# Mutations in a minibinder against the MnmE G domain

The target was the TrmE-type G domain of the tRNA modification GTPase MnmE from Nitratiruptor sp.

Target sequence: GFKVAIIGKPNTGKSSLLNALLDYERAIVSDIAGTTRDTIEESVRIGTHLVRFVDTAGIREAHDTIEKIGIERSIQAIEESDIVIAMFDASKPLDAEDKKILELIESYKDQKEFIVVANKVDKGKHLDLSDFDALYMSVKKEITPLTQKLQKLLD

Starting binder sequence: SEEEELERLKRRHDNADHDFYFFTILHPHTARMYREAVRNRAPPRKVRHLKRFVARLKREVKKSEREFKRARREYREFKARL

In silico complex, binder last:
Amino acid sequence: GFKVAIIGKPNTGKSSLLNALLDYERAIVSDIAGTTRDTIEESVRIGTHLVRFVDTAGIREAHDTIEKIGIERSIQAIEESDIVIAMFDASKPLDAEDKKILELIESYKDQKEFIVVANKVDKGKHLDLSDFDALYMSVKKEITPLTQKLQKLLD
Amino acid sequence: SEEEELERLKRRHDNADHDFYFFTILHPHTARMYREAVRNRAPPRKVRHLKRFVARLKREVKKSEREFKRARREYREFKARL
């Protein structure tokens, strides 16, 4: 299967996206001996492909007082993955943390496939990421543009 | 107020520290990728991109270090006057 990382500064909707993707078409868990529960529970089917998310615990660690990216954790997630979803908040201008995410994209773009998501478009659109072919969406309302792009990349 | 100014300077200091740390971590990772690309004879376009990017990251390390030292100095000097 393919490994997917979700990176971005805190509060861009990474946890919401992970939950929406896991709910999309959850891979059926069987009682196959030797299969770890964590591995199976963090997988989703996209078309004919099994997708597994890396560092889901880090994605779910929401903390209102944390404003900065976890640098080493982000790099580790990128290096473990085949595809990286980079999350941005479309309702706000880019800040220094967003620019660090862009630096990570630039560093790894020849080794990893990146999908850029500009989330929270329902709260305004103050961000131009056209150079990155960004998907503008509200994850809480729909994820179809993302699942379609993922399926295309995997096919 | 002095308390508001102290908090502003501390925030600037903390942000500059994080920026400097980011580039000190990213530069060696990217430099390793460049060396591996050369060793593995990756396409010339990819090698040139990594070489230019490594050089830029080295400059960013120095730039962020200067900003960190400036922010640290201003914070410490203001705090010492209190």

All structures and effects on binding described here were predicted by computation, and none was measured experimentally.

## The middle of helix 1

In round 1, H18K/R56N gave a large predicted loss against the starting sequence. Binder His18 had rested against target Lys68, Ile71 and Lys100, hydrogen-bonding to Glu97, Lys100 and the Ile69 backbone. On helix 2, binder Arg56 had formed a salt bridge with target Glu103. The variant could not be placed reliably on the target, and the loss could not be assigned to either mutation alone.

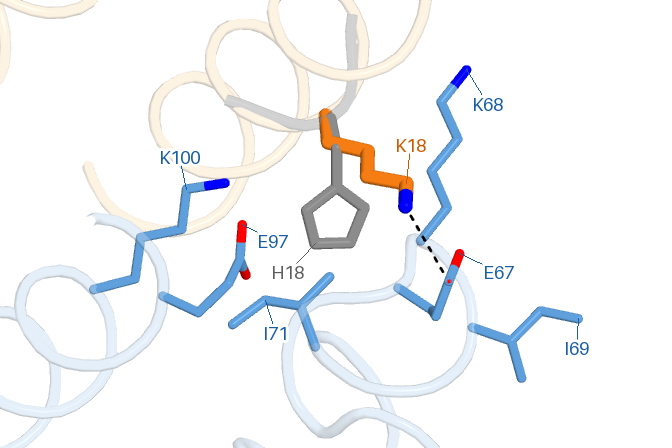
H18K near target Lys68, Ile69, Ile71, Glu97 and Lys100, with the old side chain gray, the new one orange and target residues blue. Only one of the repeated predictions is pictured each time, with dashes for its possible hydrogen bonds; the text counts only contacts that most of the models share.

Round 2 tested F22Y, which was strongly disfavored by the calculation. Binder Phe22 had lain among target Ile71, Lys100, Glu103 and Leu104, whereas the tyrosine variant had no dependable binding mode. Tyrosine adds only a hydroxyl, so this site probably lacked either room or a hydrogen-bond partner for it.

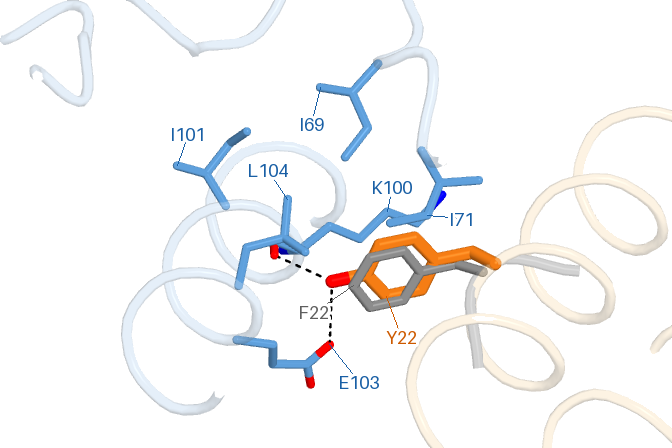
F22Y among target Ile69, Ile71, Lys100, Glu103 and Leu104.

Y21H/I25L, in round 3, produced a better predicted binder and became the parent sequence. Binder His21 preserved the tyrosine's contact with target Ile71 and its hydrogen bond to Glu72. Binder Leu25 still met target Ile71 and also reached Glu72. Leucine branches farther from the backbone than isoleucine and suits helices better, which may have contributed, although the mutations were not tested separately.

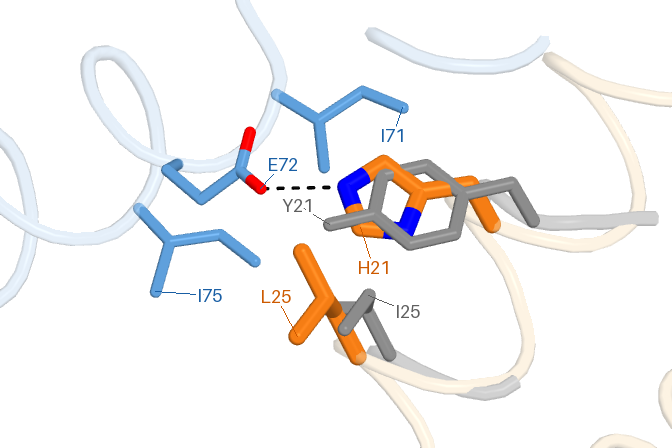
Y21H/I25L opposite target Ile71, Glu72 and Ile75.

Round 4 introduced H18Y/L25Y and was far inferior by the score. Binder Tyr18 hydrogen-bonded to target Glu97 in place of Lys100 and lost its packing against Ile69, while binder Tyr25 extended to target Ile75. Farther along, binder Leu26 left target Glu103, and binder Thr30 lost its hydrogen bond to target Ser107. The larger rings may together have shifted the helix.

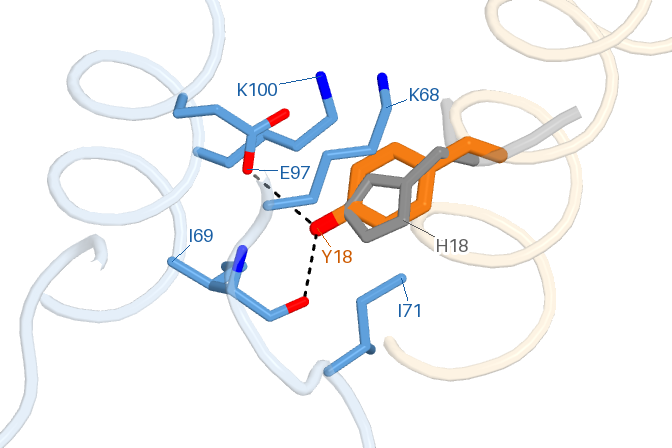
H18Y beside target Lys68, Ile69, Ile71, Glu97 and Lys100.

## The patch around target Ser107 and Tyr108

In round 5, M33Y/K46R was expected to hurt binding and was not retained. Binder Met33, on helix 1, had touched target Ser107, Tyr108 and Gln111; tyrosine gave up Ser107 and added a hydrogen bond to Glu79. Binder Arg46, on helix 2, lay against target Asp110 as lysine had. Contacts of binder Leu26 with target Leu104 and of binder His49 with target Lys109 disappeared, possibly outweighing the new bond.

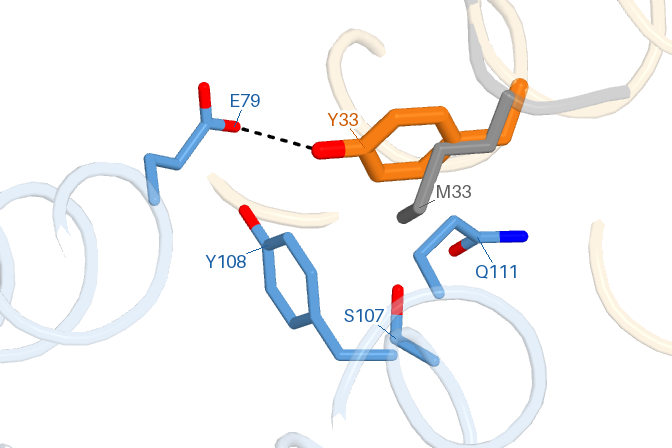
M33Y with target Glu79, Ser107, Tyr108 and Gln111.

M33L alone, in round 6, brought a slight predicted gain and was carried forward. Binder Leu33 stayed against target Tyr108 and Gln111 but no longer reached Ser107. The contacts did not explain the gain, though leucine is less flexible than methionine and may have cost less to hold in place.

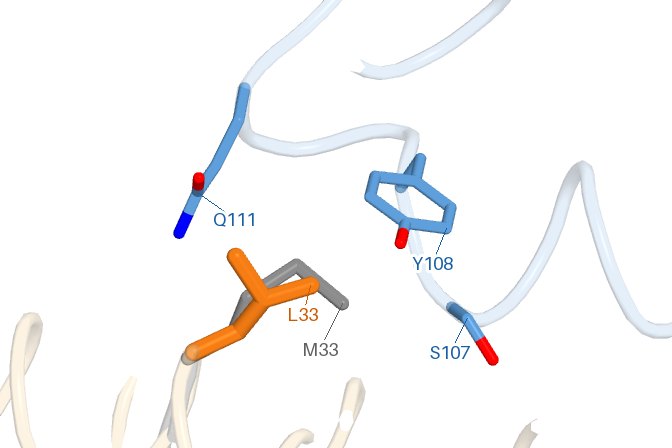
M33L next to target Ser107, Tyr108 and Gln111.

Round 7 combined N15S/F53L, which the calculation slightly favored, and both mutations entered the parent sequence. On helix 1, binder Ser15 only grazed target Lys68, to which asparagine had hydrogen-bonded. On helix 2, binder Leu53 covered target Glu106 and Ser107 as phenylalanine had. Both the hydrogen bond and the aromatic ring thus appeared dispensable, but the source of the gain was unclear.

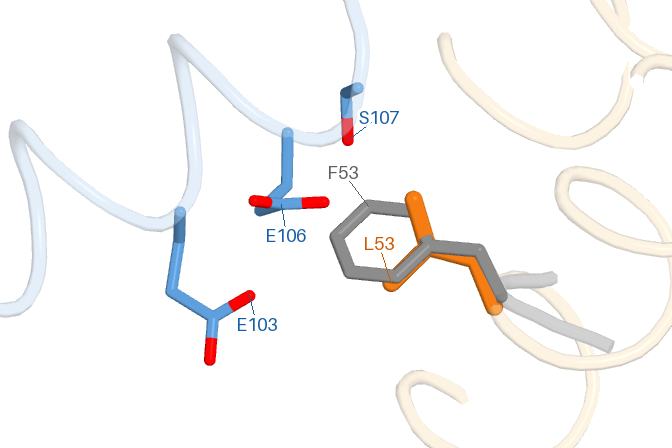
F53L facing target Glu103, Glu106 and Ser107.

## The target's Lys68 loop and Asp110 edge

With H18Y/F23Y, round 8 yielded a much poorer predicted binder. Binder Tyr18 kept the histidine's packing and its bond to the target Ile69 backbone, but not the hydrogen bond to Lys100. Also on helix 1, binder Tyr23 made only marginal contact with target Glu103, against which phenylalanine had rested. Binder His21 lost its bond to target Glu72, and binder Phe22 parted from target Ile69, suggesting that the disturbance had spread.

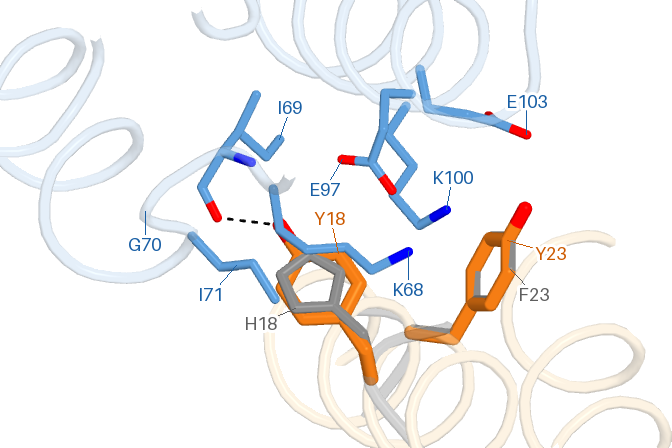
H18Y/F23Y with target Lys68, Ile69, Ile71, Lys100 and Glu103.

In round 9, H18Y/K46V left predicted binding essentially unchanged, and the parent sequence was kept. Binder Tyr18 again lacked the bond to target Lys100, and binder His21 lost its packing against target Ile71 and its bond to Glu72. Binder Val46 maintained contact with target Asp110, which gained a salt bridge from binder Arg45. That bridge, together with relief of the repulsion between binder Asp19 and target Glu97, may have offset the losses.

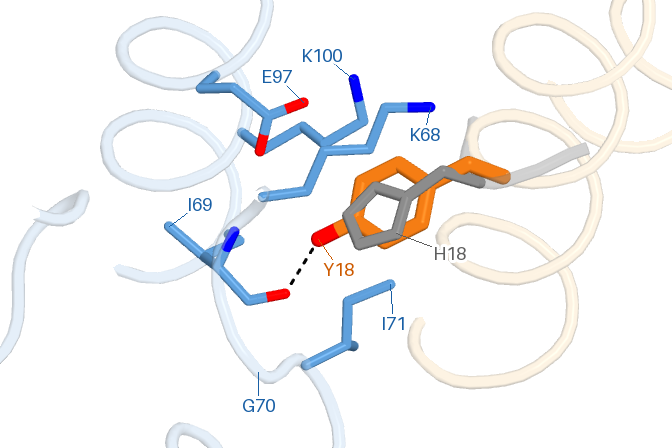
H18Y near target Lys68, Ile69, Gly70, Ile71, Glu97 and Lys100.

Round 10 tested E3L/K46V, which was slightly superior by the score and became the parent sequence. Binder position 3, early in helix 1, had no persistent target contact as either glutamate or leucine. Binder Val46 rested against target Asp110 as lysine had, so a positive charge there seemed unnecessary. The contacts did not show which mutation helped, or why.

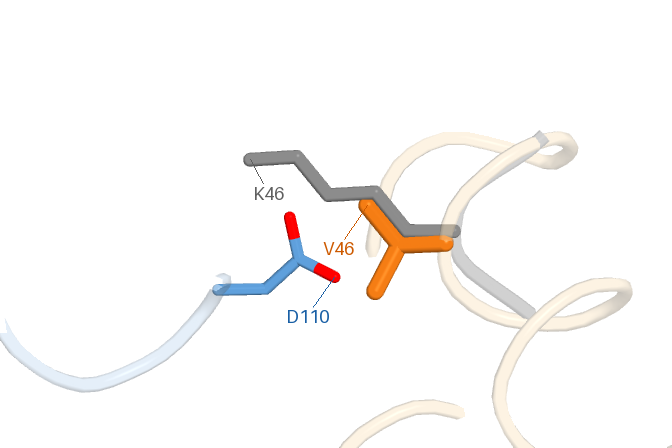
K46V beside target Asp110.

H18Y/L25I followed in round 11 and gave a predicted loss. Binder Tyr18 touched target Glu97 but lost Ile71 and the hydrogen bond to Lys100, while binder Ile25 kept the leucine's partners. Binder His21 again lost its interactions with target Ile71 and Glu72, and binder Phe22 separated from target Leu104. Poorer coverage of this hydrophobic surface was a plausible cause.

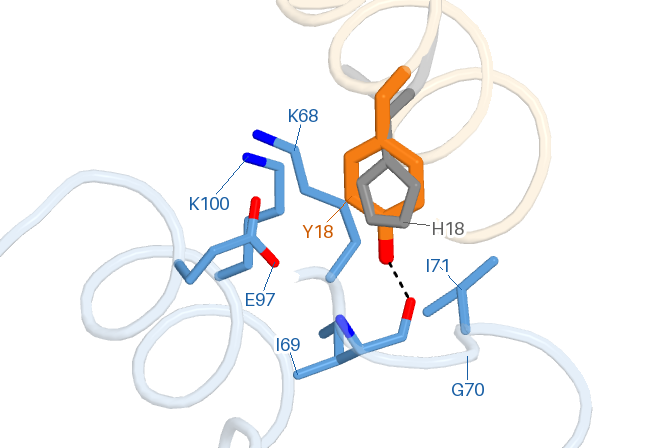
H18Y alongside target Lys68, Ile69, Ile71, Glu97 and Lys100.

In round 12, H18Y/H29K was disfavored by the calculation. Binder Tyr18 exchanged target Lys68 and Ile69 for Ile66 and Glu67, and a hydrogen bond to Glu97 replaced those of the histidine. Binder Lys29, on helix 1, stayed against target Ile75 and turned the hydrogen bond with Glu79 into a salt bridge. Binder His21 and Leu25 both found new contacts but left target Ile71, a loss that the added interactions apparently did not repay.

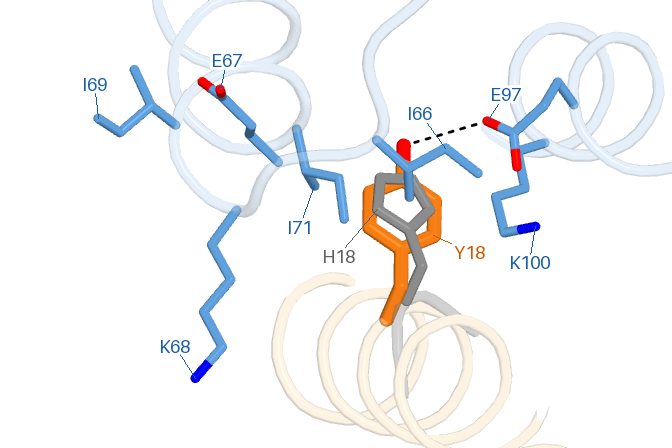
H18Y with target Ile66, Glu67, Lys68, Ile71, Glu97 and Lys100.

## The hydrophobic center and its polar flanks

Round 13 paired F22Q/R32H, and the predicted loss was large. Binder Phe22 had contacted target Ile69, Ile71, Lys100, Glu103 and Leu104, and binder Arg32, on helix 1, had formed a salt bridge with target Glu79. No trustworthy arrangement of the variant complex emerged. Glutamine lacks the nonpolar ring, and histidine is shorter than arginine and mostly uncharged, so either mutation could have been responsible.

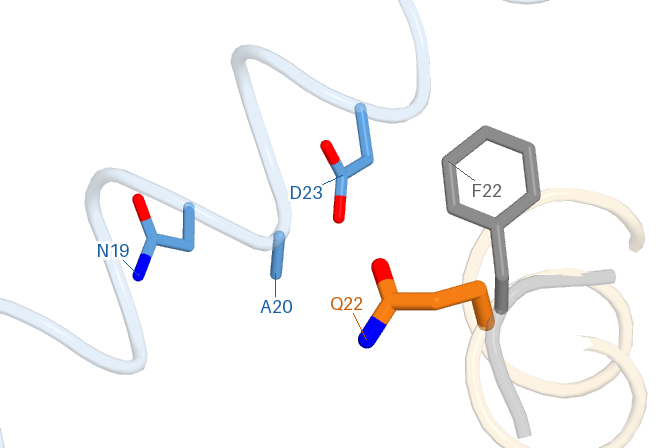
F22Q, with the old binder superimposed on the new pose and target Asn19, Ala20 and Asp23 drawn.

L33Y/L50Q, in round 14, was about neutral by the score and was not adopted. Binder Tyr33 kept target Gln111, lost Tyr108 and hydrogen-bonded to the Asp110 backbone. On helix 2, binder Gln50 also bonded to target Asp110, whereas leucine had only brushed Ser107. Binder Leu26 moved from target Glu103 to Ser107, binder His49 engaged target Glu106, and binder Thr30 lost target Ser107. These changes may have roughly cancelled.

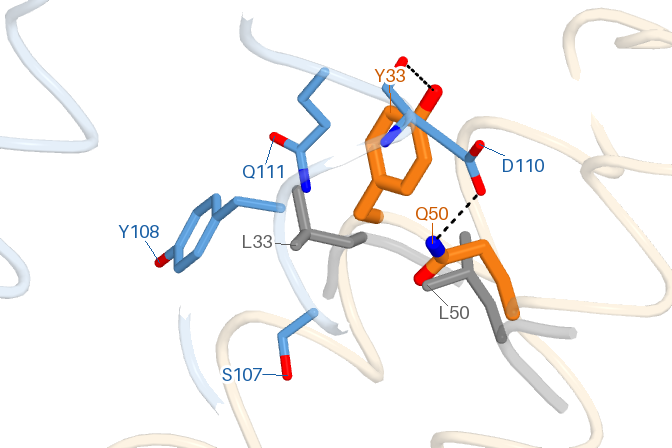
L33Y/L50Q near target Ser107, Tyr108, Asp110 and Gln111.

## The whole interface

The best design was that of round 10, a far better predicted binder than the start, with a confidently modelled interface. It carried E3L/N15S/Y21H/I25L/M33L/K46V/F53L.

Final binder sequence: SELEELERLKRRHDSADHDFHFFTLLHPHTARLYREAVRNRAPPRVVRHLKRLVARLKREVKKSEREFKRARREYREFKARL

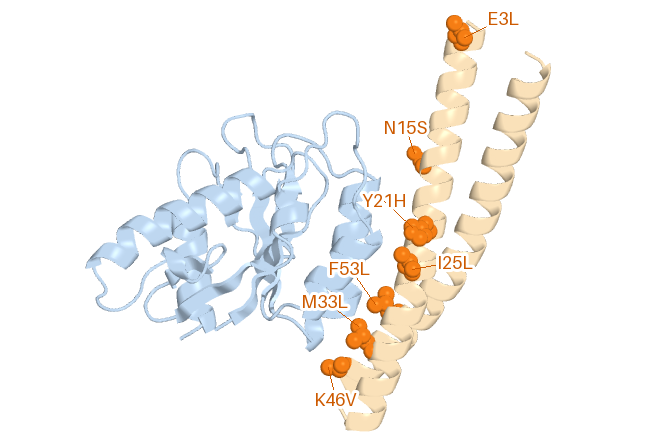
The final complex, with the target pale blue, the binder pale orange and side chains that differ from the start as orange spheres.

The predictions favored a nonpolar center on helix 1, with binder Phe22, Leu25 and Leu26 covering the surface around target Ile71 and Leu104. Beside it, they favored compact hydrogen-bonding rings: binder His18 for target Lys100 and the Ile69 backbone, and binder His21 for target Glu72. The best design also kept polar partners around the rim, with binder His29 and Arg32 at target Glu79, binder Thr30 at target Ser107 and binder Arg56 at target Glu103, although none was tested alone. Aliphatic side chains sufficed at binder positions 33, 46 and 53.

The clearest change to avoid, by the calculation, was a hydroxyl on binder Phe22. Pairs containing F22Q or H18K also fared very poorly, and H18Y, always tested with another mutation, was at best neutral. Extra hydrogen bonds or salt bridges brought no predicted gain when existing packing was lost along with them.